User: The target is a bacterial VapC family toxin from a type II toxin-antitoxin system: MKTIAIDASVVLKWYLDDESHGSEALTLLNSFVANEIELVAPALLEYEVISGLIIAQRRGRIPEPTLADAISAFQALNIRMEDISALGLRILFYSKKYDRSAYDAAYLAVAEQVKADFITADRALYNAVHNDLNWVKLIQA

The starting binder is a nanobody: DVQLVESGGGLVQPGGSLRLSCAASESISDFVRAAWYRQGPGEQRELVAVISSRDRTTYADSVKGRFTISRDNAKNMVYLLMSNLRPEDTAVYYCNRLFFSPWGQGTQVTVSS

Predicted structure:
Amino acid sequence: MKTIAIDASVVLKWYLDDESHGSEALTLLNSFVANEIELVAPALLEYEVISGLIIAQRRGRIPEPTLADAISAFQALNIRMEDISALGLRILFYSKKYDRSAYDAAYLAVAEQVKADFITADRALYNAVHNDLNWVKLIQA
Amino acid sequence: DVQLVESGGGLVQPGGSLRLSCAASESISDFVRAAWYRQGPGEQRELVAVISSRDRTTYADSVKGRFTISRDNAKNMVYLLMSNLRPEDTAVYYCNRLFFSPWGQGTQVTVSS
Repeated sequence: MKTIAIDASVVLKWYLDDESHGSEALTLLNSFVANEIELVAPALLEYEVISGLIIAQRRGRIPEPTLADAISAFQALNIRMEDISALGLRILFYSKKYDRSAYDAAYLAVAEQVKADFITADRALYNAVHNDLNWVKLIQA
Repeated sequence: DVQLVESGGGLVQPGGSLRLSCAASESISDFVRAAWYRQGPGEQRELVAVISSRDRTTYADSVKGRFTISRDNAKNMVYLLMSNLRPEDTAVYYCNRLFFSPWGQGTQVTVSS
């Protein structure tokens, strides 16, 4: 069973119907549900998903009752959260080398630790690293 | 918790049609997503079709053009209209709020000549 790291940019496509590449993101969710893959992320994922959904609701992209449903649905998936306690120096390394936040670097460090491809919809992150890190993939058709 | 009960399955010949129904115990207008899944013999459960609160739909490639997901908020129902059925569509079909609630009993669809 292959392990794949993801970030909030992918997860938000599951719950926001005005996002591009929603079909590609739902295919990844289906593979997870079907036990064909395992999904991992740092615990930061939960904060970033909840924040993204709150922002979407404030912008009128989903109504408030739908926001609560989306948060509950995401938490019910029980995506594996990796502990970053031993990854501080790898986070520093990725942050400095690619001029990315510690938050972005945490996703890279977790993916490296578990030897997983990292799938993101964040084009800026992808563009910063993909020439060096061939295990970072952009969600697309 | 919202209970979802599937119905409408049966035995049908290849090329036939069925409409599956999913009855919710509470209002579905607040669901961020509703979905149909299926599980074939010896297979894992897979996502078939998704509908959003704004009636936007997404389908698995294997069923595009043959299946239609819809919902009726007034009746608290989600539907799956299946057309041009094939033997590989044989499965137990489930509806759910994108893994939010416990799985129901499902409804068996058997496509056989």

How does it sit?

Expert: All structures and outcomes here are model predictions, not experimental results. Numbering is sequential along each chain, not an antibody scheme.

In CDR1, Val32 nestles among target Tyr15, Thr66, Asp69 and Ala70, and Arg33 hydrogen-bonds to the target's Trp14 backbone. In CDR2, Ser52 and Arg56 meet target Asp17. In CDR3, Arg97 forms a salt bridge with target Asp69, while Leu98 and Phe99 cover a hydrophobic patch around target Leu29.

User: Does changing binder Arg33 to Thr and Arg56 to Leu leave binding intact?

Expert: No, it severely impairs predicted binding. Threonine is probably too short for Arg33's bond to target Trp14, and leucine removes a positive charge beside target Asp17. No reliable pose emerges to show which matters more.

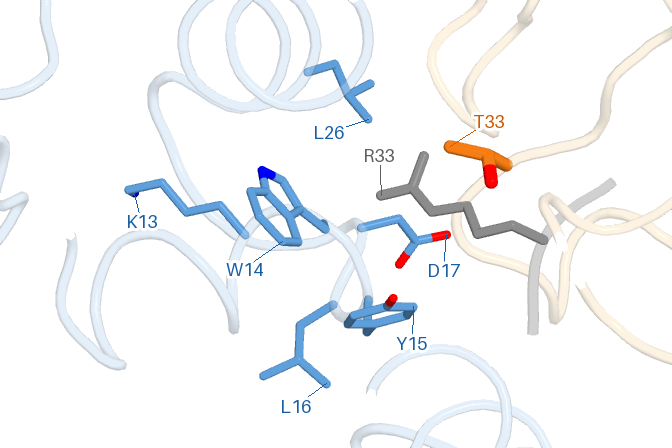
Arg33 to Thr, with the old side chain gray, the new one orange, and target residues, including Trp14 and Asp17, blue. Throughout, dashed lines are the polar contacts of just the one model drawn; the text follows the consensus of the predictions, so the two can differ.

User: What happens with Arg33 to Phe and Phe100 to Gln?

Expert: Predicted binding deteriorates, and the pose becomes uncertain. Phenylalanine's side chain cannot hydrogen-bond to target Trp14, a plausible cause, though Phe100, which grazes target Ala76, changes too.

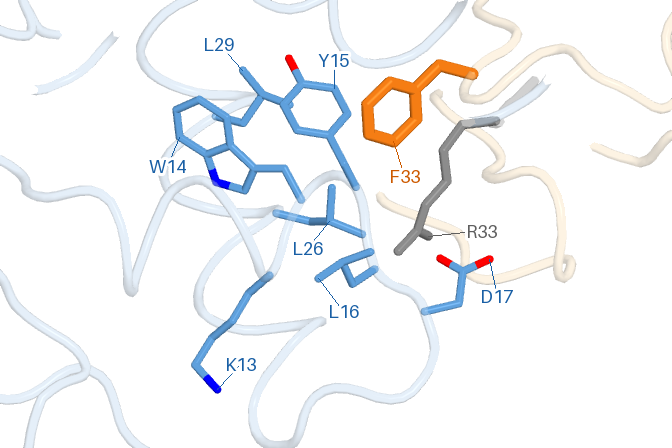
Arg33 to Phe beside target Trp14, Tyr15 and Asp17.

User: Would I regret ordering Phe31 to Thr with Val32 to Met?

Expert: Probably; modelled binding gets much worse. Phe31 only skims target Thr66 and Asp69, whereas Val32 is closely surrounded. Methionine may not fit there, but this variant has no dependable pose to check.

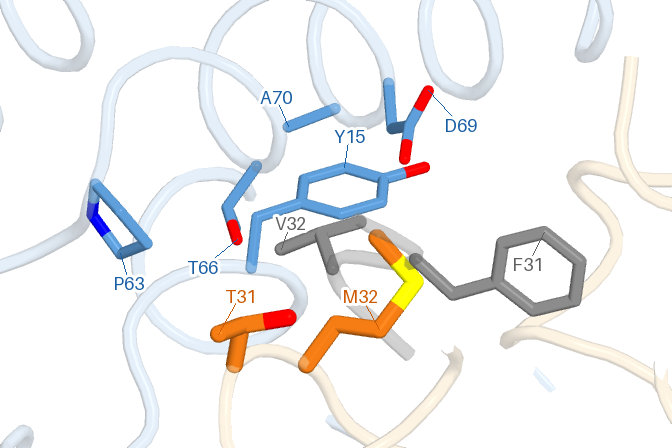
Val32 to Met and Phe31 to Thr near target Tyr15, Thr66 and Asp69.

User: Should I expect Asp30 to Asn and Thr58 to Ile to boost binding?

Expert: Yes, a large boost is predicted, and both enter the parent sequence, the best design so far. Binder position 30 still rests on target Pro65. Ile58 keeps threonine's contacts with target Ser23 and Leu26 and adds Gly22. A larger hydrophobic group may suit that helix, though shedding Asp30's charge could also contribute.

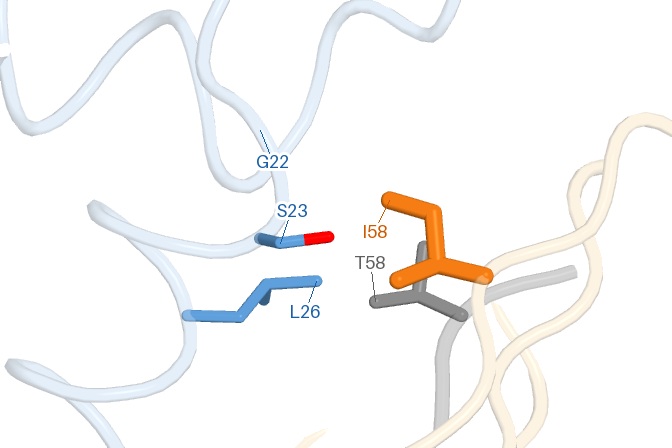
Thr58 to Ile against target Gly22, Ser23 and Leu26.

User: Does Ser52 to Met with Arg56 to Ser help or hurt?

Expert: It hurts predicted binding. Met52 reaches target Tyr15 and Leu16 but loses serine's hydrogen bond to Asp17. Ser56 bonds to that aspartate without arginine's charge, and Arg33 loses a bond to the target's Lys13 backbone. The new contacts apparently cannot compensate.

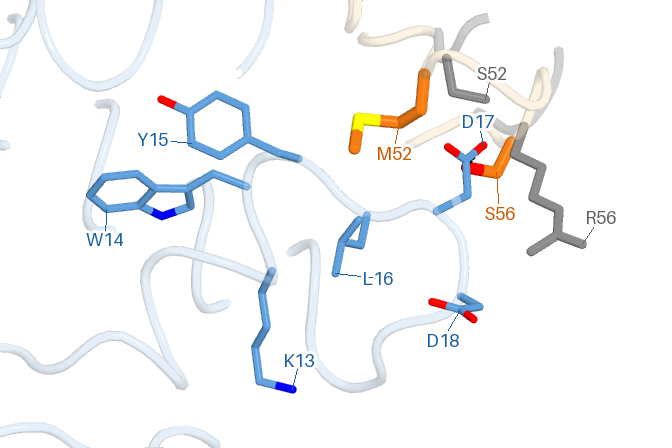
Ser52 to Met and Arg56 to Ser around target Tyr15, Leu16 and Asp17.

User: True or false: Ser29 to Ala with Phe100 to Leu would boost affinity.

Expert: False; computed affinity stays about level, so neither is kept. Either residue at 29 just brushes target Thr66. Phe100 lies across target Ser72, Ala73 and Ala76, while leucine retains only Ala73, suggesting the ring is dispensable.

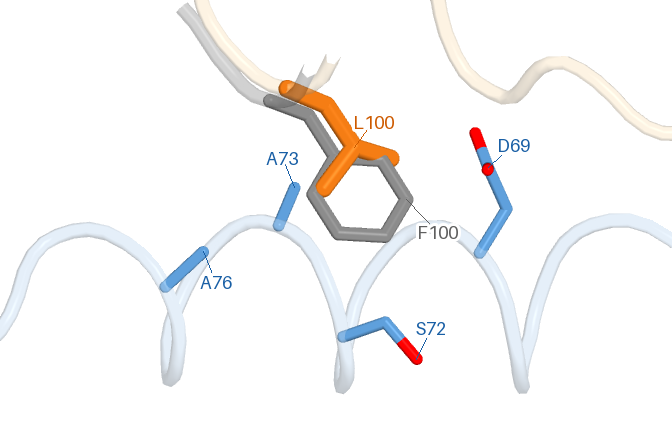
Phe100 to Leu beside target Ser72, Ala73 and Ala76.

User: Does Ser53 to Pro with Arg56 to Glu leave binding intact?

Expert: No, predicted binding falls sharply. Glu56 still touches target Asp17 but loses arginine's bond to its backbone, and the like charges probably repel. Position 53 remains peripheral, although proline could strain the loop.

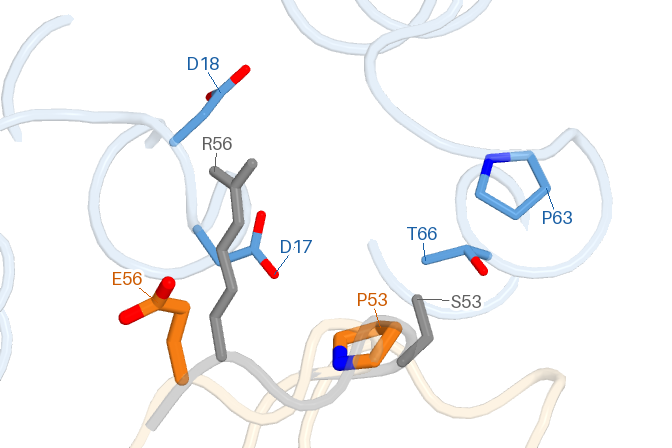
Arg56 to Glu and Ser53 to Pro near target Asp17, Asp18 and Thr66.

User: What happens when the binder carries Val32 to Trp and Arg54 to Lys?

Expert: Binding is expected to deteriorate greatly, with no convincing pose. Tryptophan may overfill valine's niche by target Tyr15, and lysine may not reproduce Arg54's links to target Asp17 and the Arg61 backbone.

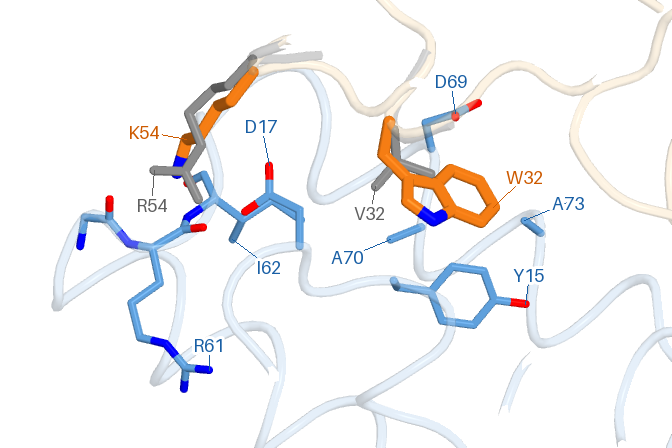
Val32 to Trp and Arg54 to Lys, overlaid on the earlier pose, near target Tyr15, Asp17 and Arg61.

User: Would I regret ordering binder Asn30 to Tyr with Arg97 to Trp?

Expert: Probably; predicted binding is far worse, and the binder's placement is unclear. Tryptophan cannot replace Arg97's salt bridge to target Asp69, and tyrosine might crowd target Pro65, where asparagine rests.

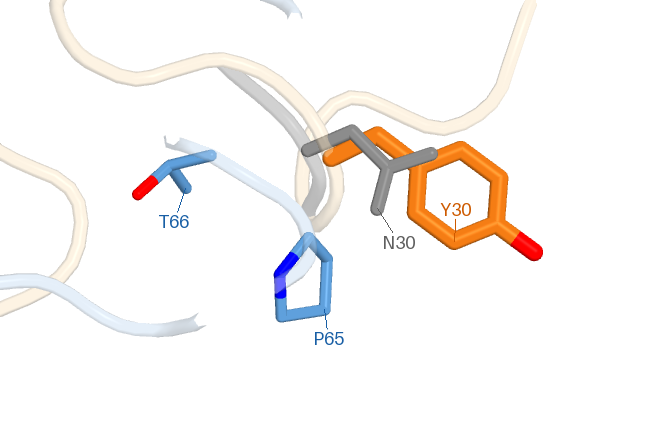
Asn30 to Tyr, overlaid on the earlier pose, beside target Pro65 and Thr66.

User: Should I expect a boost from Val32 to Ser and Arg33 to Thr?

Expert: No, expect a steep decline. No trustworthy pose emerges, but the pair presumably sacrifices both valine's hydrophobic fit and arginine's bonds to the target backbone at Lys13 and Trp14.

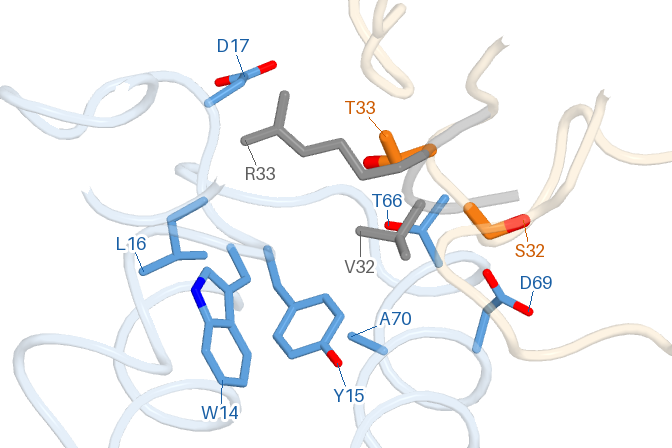
Val32 to Ser and Arg33 to Thr, overlaid on the earlier pose, near target Trp14, Tyr15 and Asp69.

User: Does Ser29 to Ala with Phe100 to Arg help or hurt?

Expert: It helps predicted binding, and both join the parent sequence. Arg100 keeps contact with target Ser72 and Ala73 and adds a salt bridge to Asp69. Ala29 still only grazes target Thr66 and brings no gain alongside Leu100, which points to the arginine.

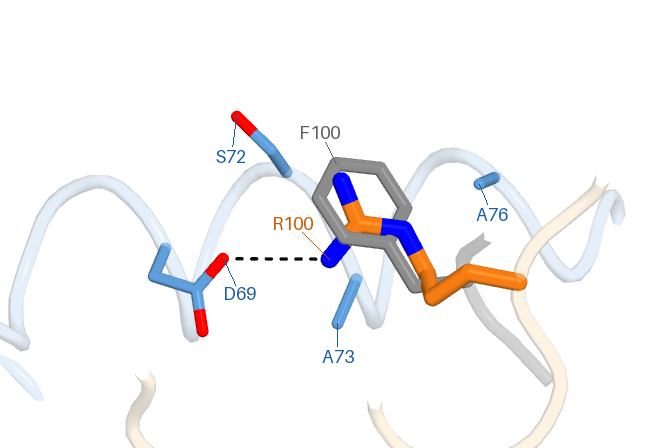
Phe100 to Arg beside target Asp69, Ser72 and Ala73.

User: True or false: Phe99 to Leu with Arg100 to Lys would raise affinity.

Expert: False; modelled affinity goes down. Position 99 trades target Leu29, Asn30 and Val33 for Ala73. Lys100 abandons target Asp69 for Phe32, Val33 and Asn35. These conservative substitutions seem to rearrange CDR3, costing hydrophobic cover and a salt bridge.

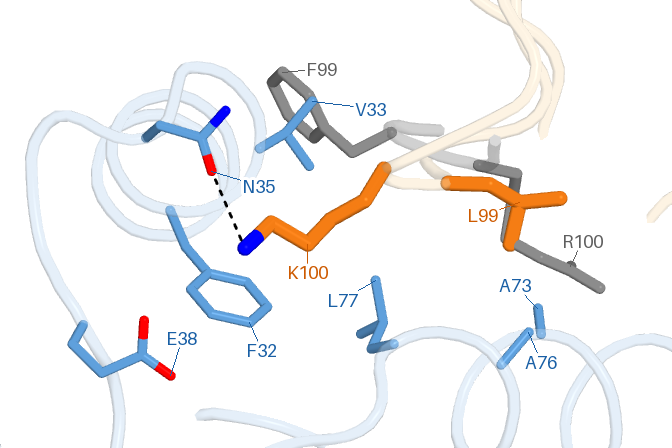
Arg100 to Lys and Phe99 to Leu, with the old binder overlaid on the new pose, near target Phe32, Val33 and Ala73.

User: Is binder Asn30 to Asp with Arg100 to Leu something I'd regret?

Expert: Probably; computed binding gets worse. Asp30 settles closer to target Pro65, but Leu100 holds only target Ala73. Losing the bridge to target Asp69 is a likely cause, though the added negative charge may matter too.

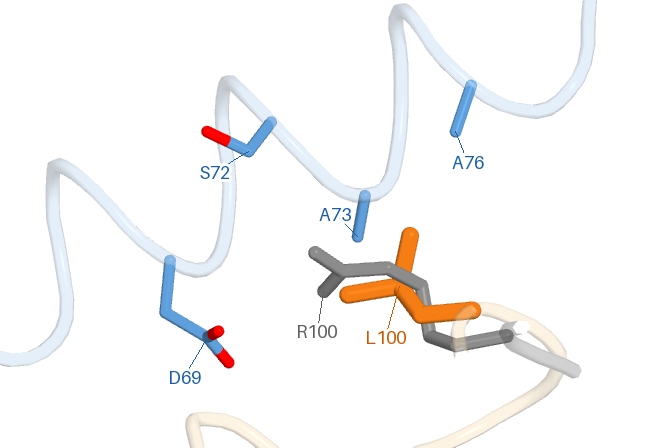
Arg100 to Leu near target Asp69, Ser72 and Ala73.

User: Does Arg33 to Lys with Ser53 to Pro leave binding intact?

Expert: No, it impairs predicted binding. Lys33 leans on target Tyr15 instead of bonding to the Lys13 and Trp14 backbone, suggesting that charge cannot replace arginine's forked hydrogen-bonding group. Pro53 makes fuller contact with target Pro63 and Thr66, but could share the blame.

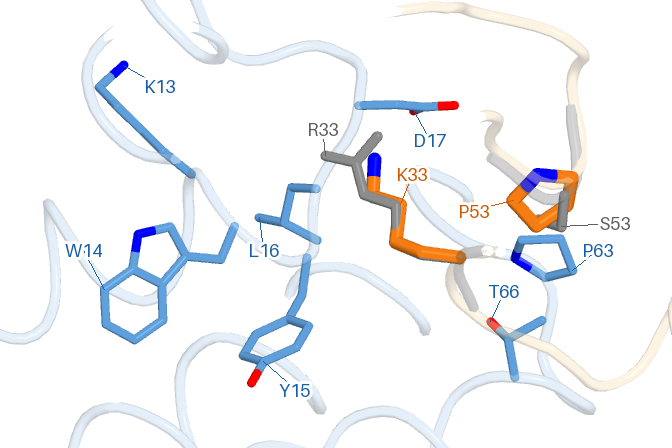
Arg33 to Lys and Ser53 to Pro near target Lys13, Trp14 and Pro63.

User: What happens with Ala34 to Met and Asp55 to Gly in the binder?

Expert: Predicted binding improves, and the parent sequence takes both. Neither position touches the target consistently, before or after, so direct contacts don't explain it. Elsewhere, Phe31 gains contact with target Asp69 and Leu98 with target Trp14, perhaps because the loops settle differently.

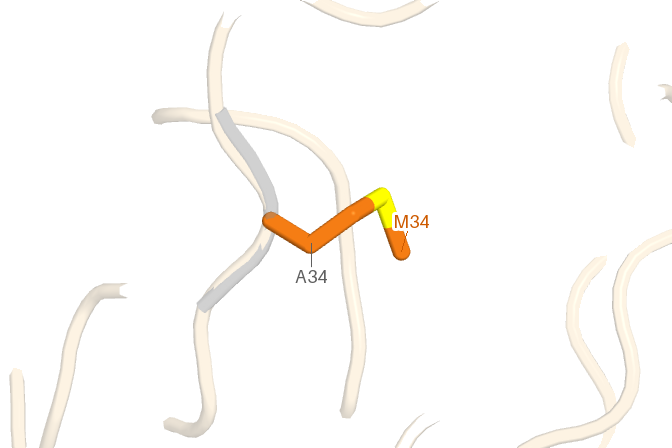
Ala34 to Met, with no target residue close enough to draw.

User: Should I expect Val32 to Ser and Ile58 to Thr to boost binding?

Expert: No, expect a large decline. Ser32 adds a hydrogen bond to target Asp69 but loses Tyr15 and Thr66, while Thr58 lets go of target Gly22. Both sites appear to prefer nonpolar packing.

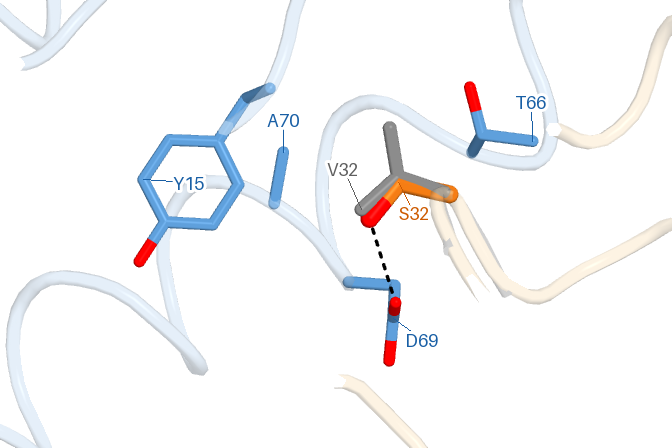
Val32 to Ser among target Tyr15, Thr66, Asp69 and Ala70.

User: Does Arg56 to Asn with Leu98 to Ile help or hurt?

Expert: It hurts modelled binding badly. Asn56 stays against target Asp17, trading charge for a hydrogen bond. Ile98 loses leucine's hold on target Trp14, Tyr15, Leu26 and Leu29, possibly because branching nearer the backbone spoils the fit.

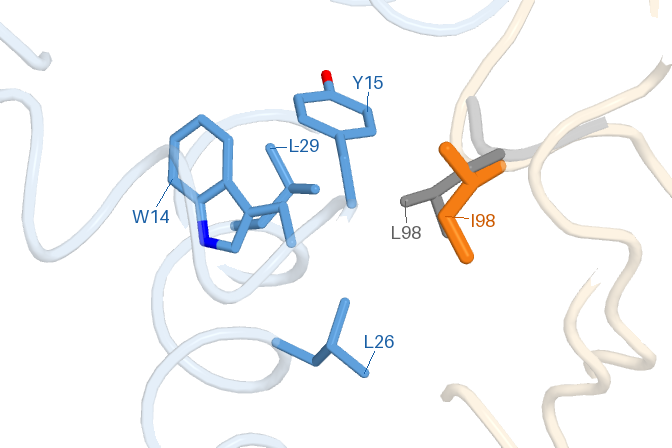
Leu98 to Ile beside target Trp14, Tyr15, Leu26 and Leu29.

User: Which design comes out best?

Expert: The one carrying Ala29, Asn30, Met34, Gly55, Ile58 and Arg100, predicted to bind far better than the start, with a confidently modelled interface: DVQLVESGGGLVQPGGSLRLSCAASESIANFVRMAWYRQGPGEQRELVAVISSRGRTIYADSVKGRFTISRDNAKNMVYLLMSNLRPEDTAVYYCNRLFRSPWGQGTQVTVSS

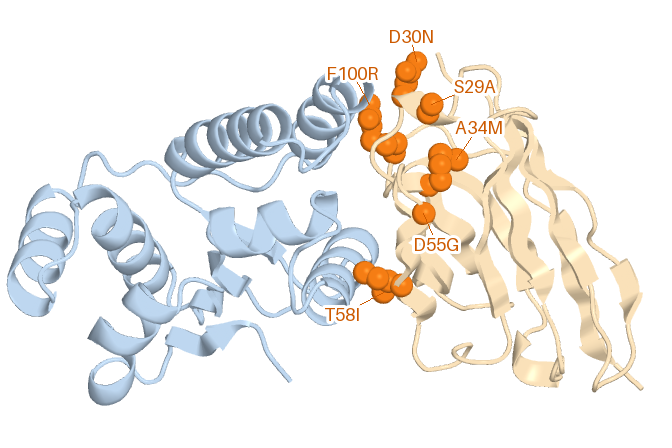
The final complex, with the target pale blue, the binder pale orange and side chains that differ from the start as orange spheres.

User: What does this target want from a binder?

Expert: The predictions favor closely fitted hydrophobic side chains: Val32 by target Tyr15, Ile58 along the target helix at Gly22 and Leu26, and Leu98 and Phe99 around target Leu29. They also favor Arg33 bonding to the target backbone, Ser52 and Arg56 at target Asp17, and arginines at 97 and 100 for target Asp69.

Because substitutions come in pairs, most individual roles are inferred. Still, the predictions argue against bulky or polar residues at binder position 32, acid beside target Asp17, and assuming that lysine can replace arginine or isoleucine can replace leucine.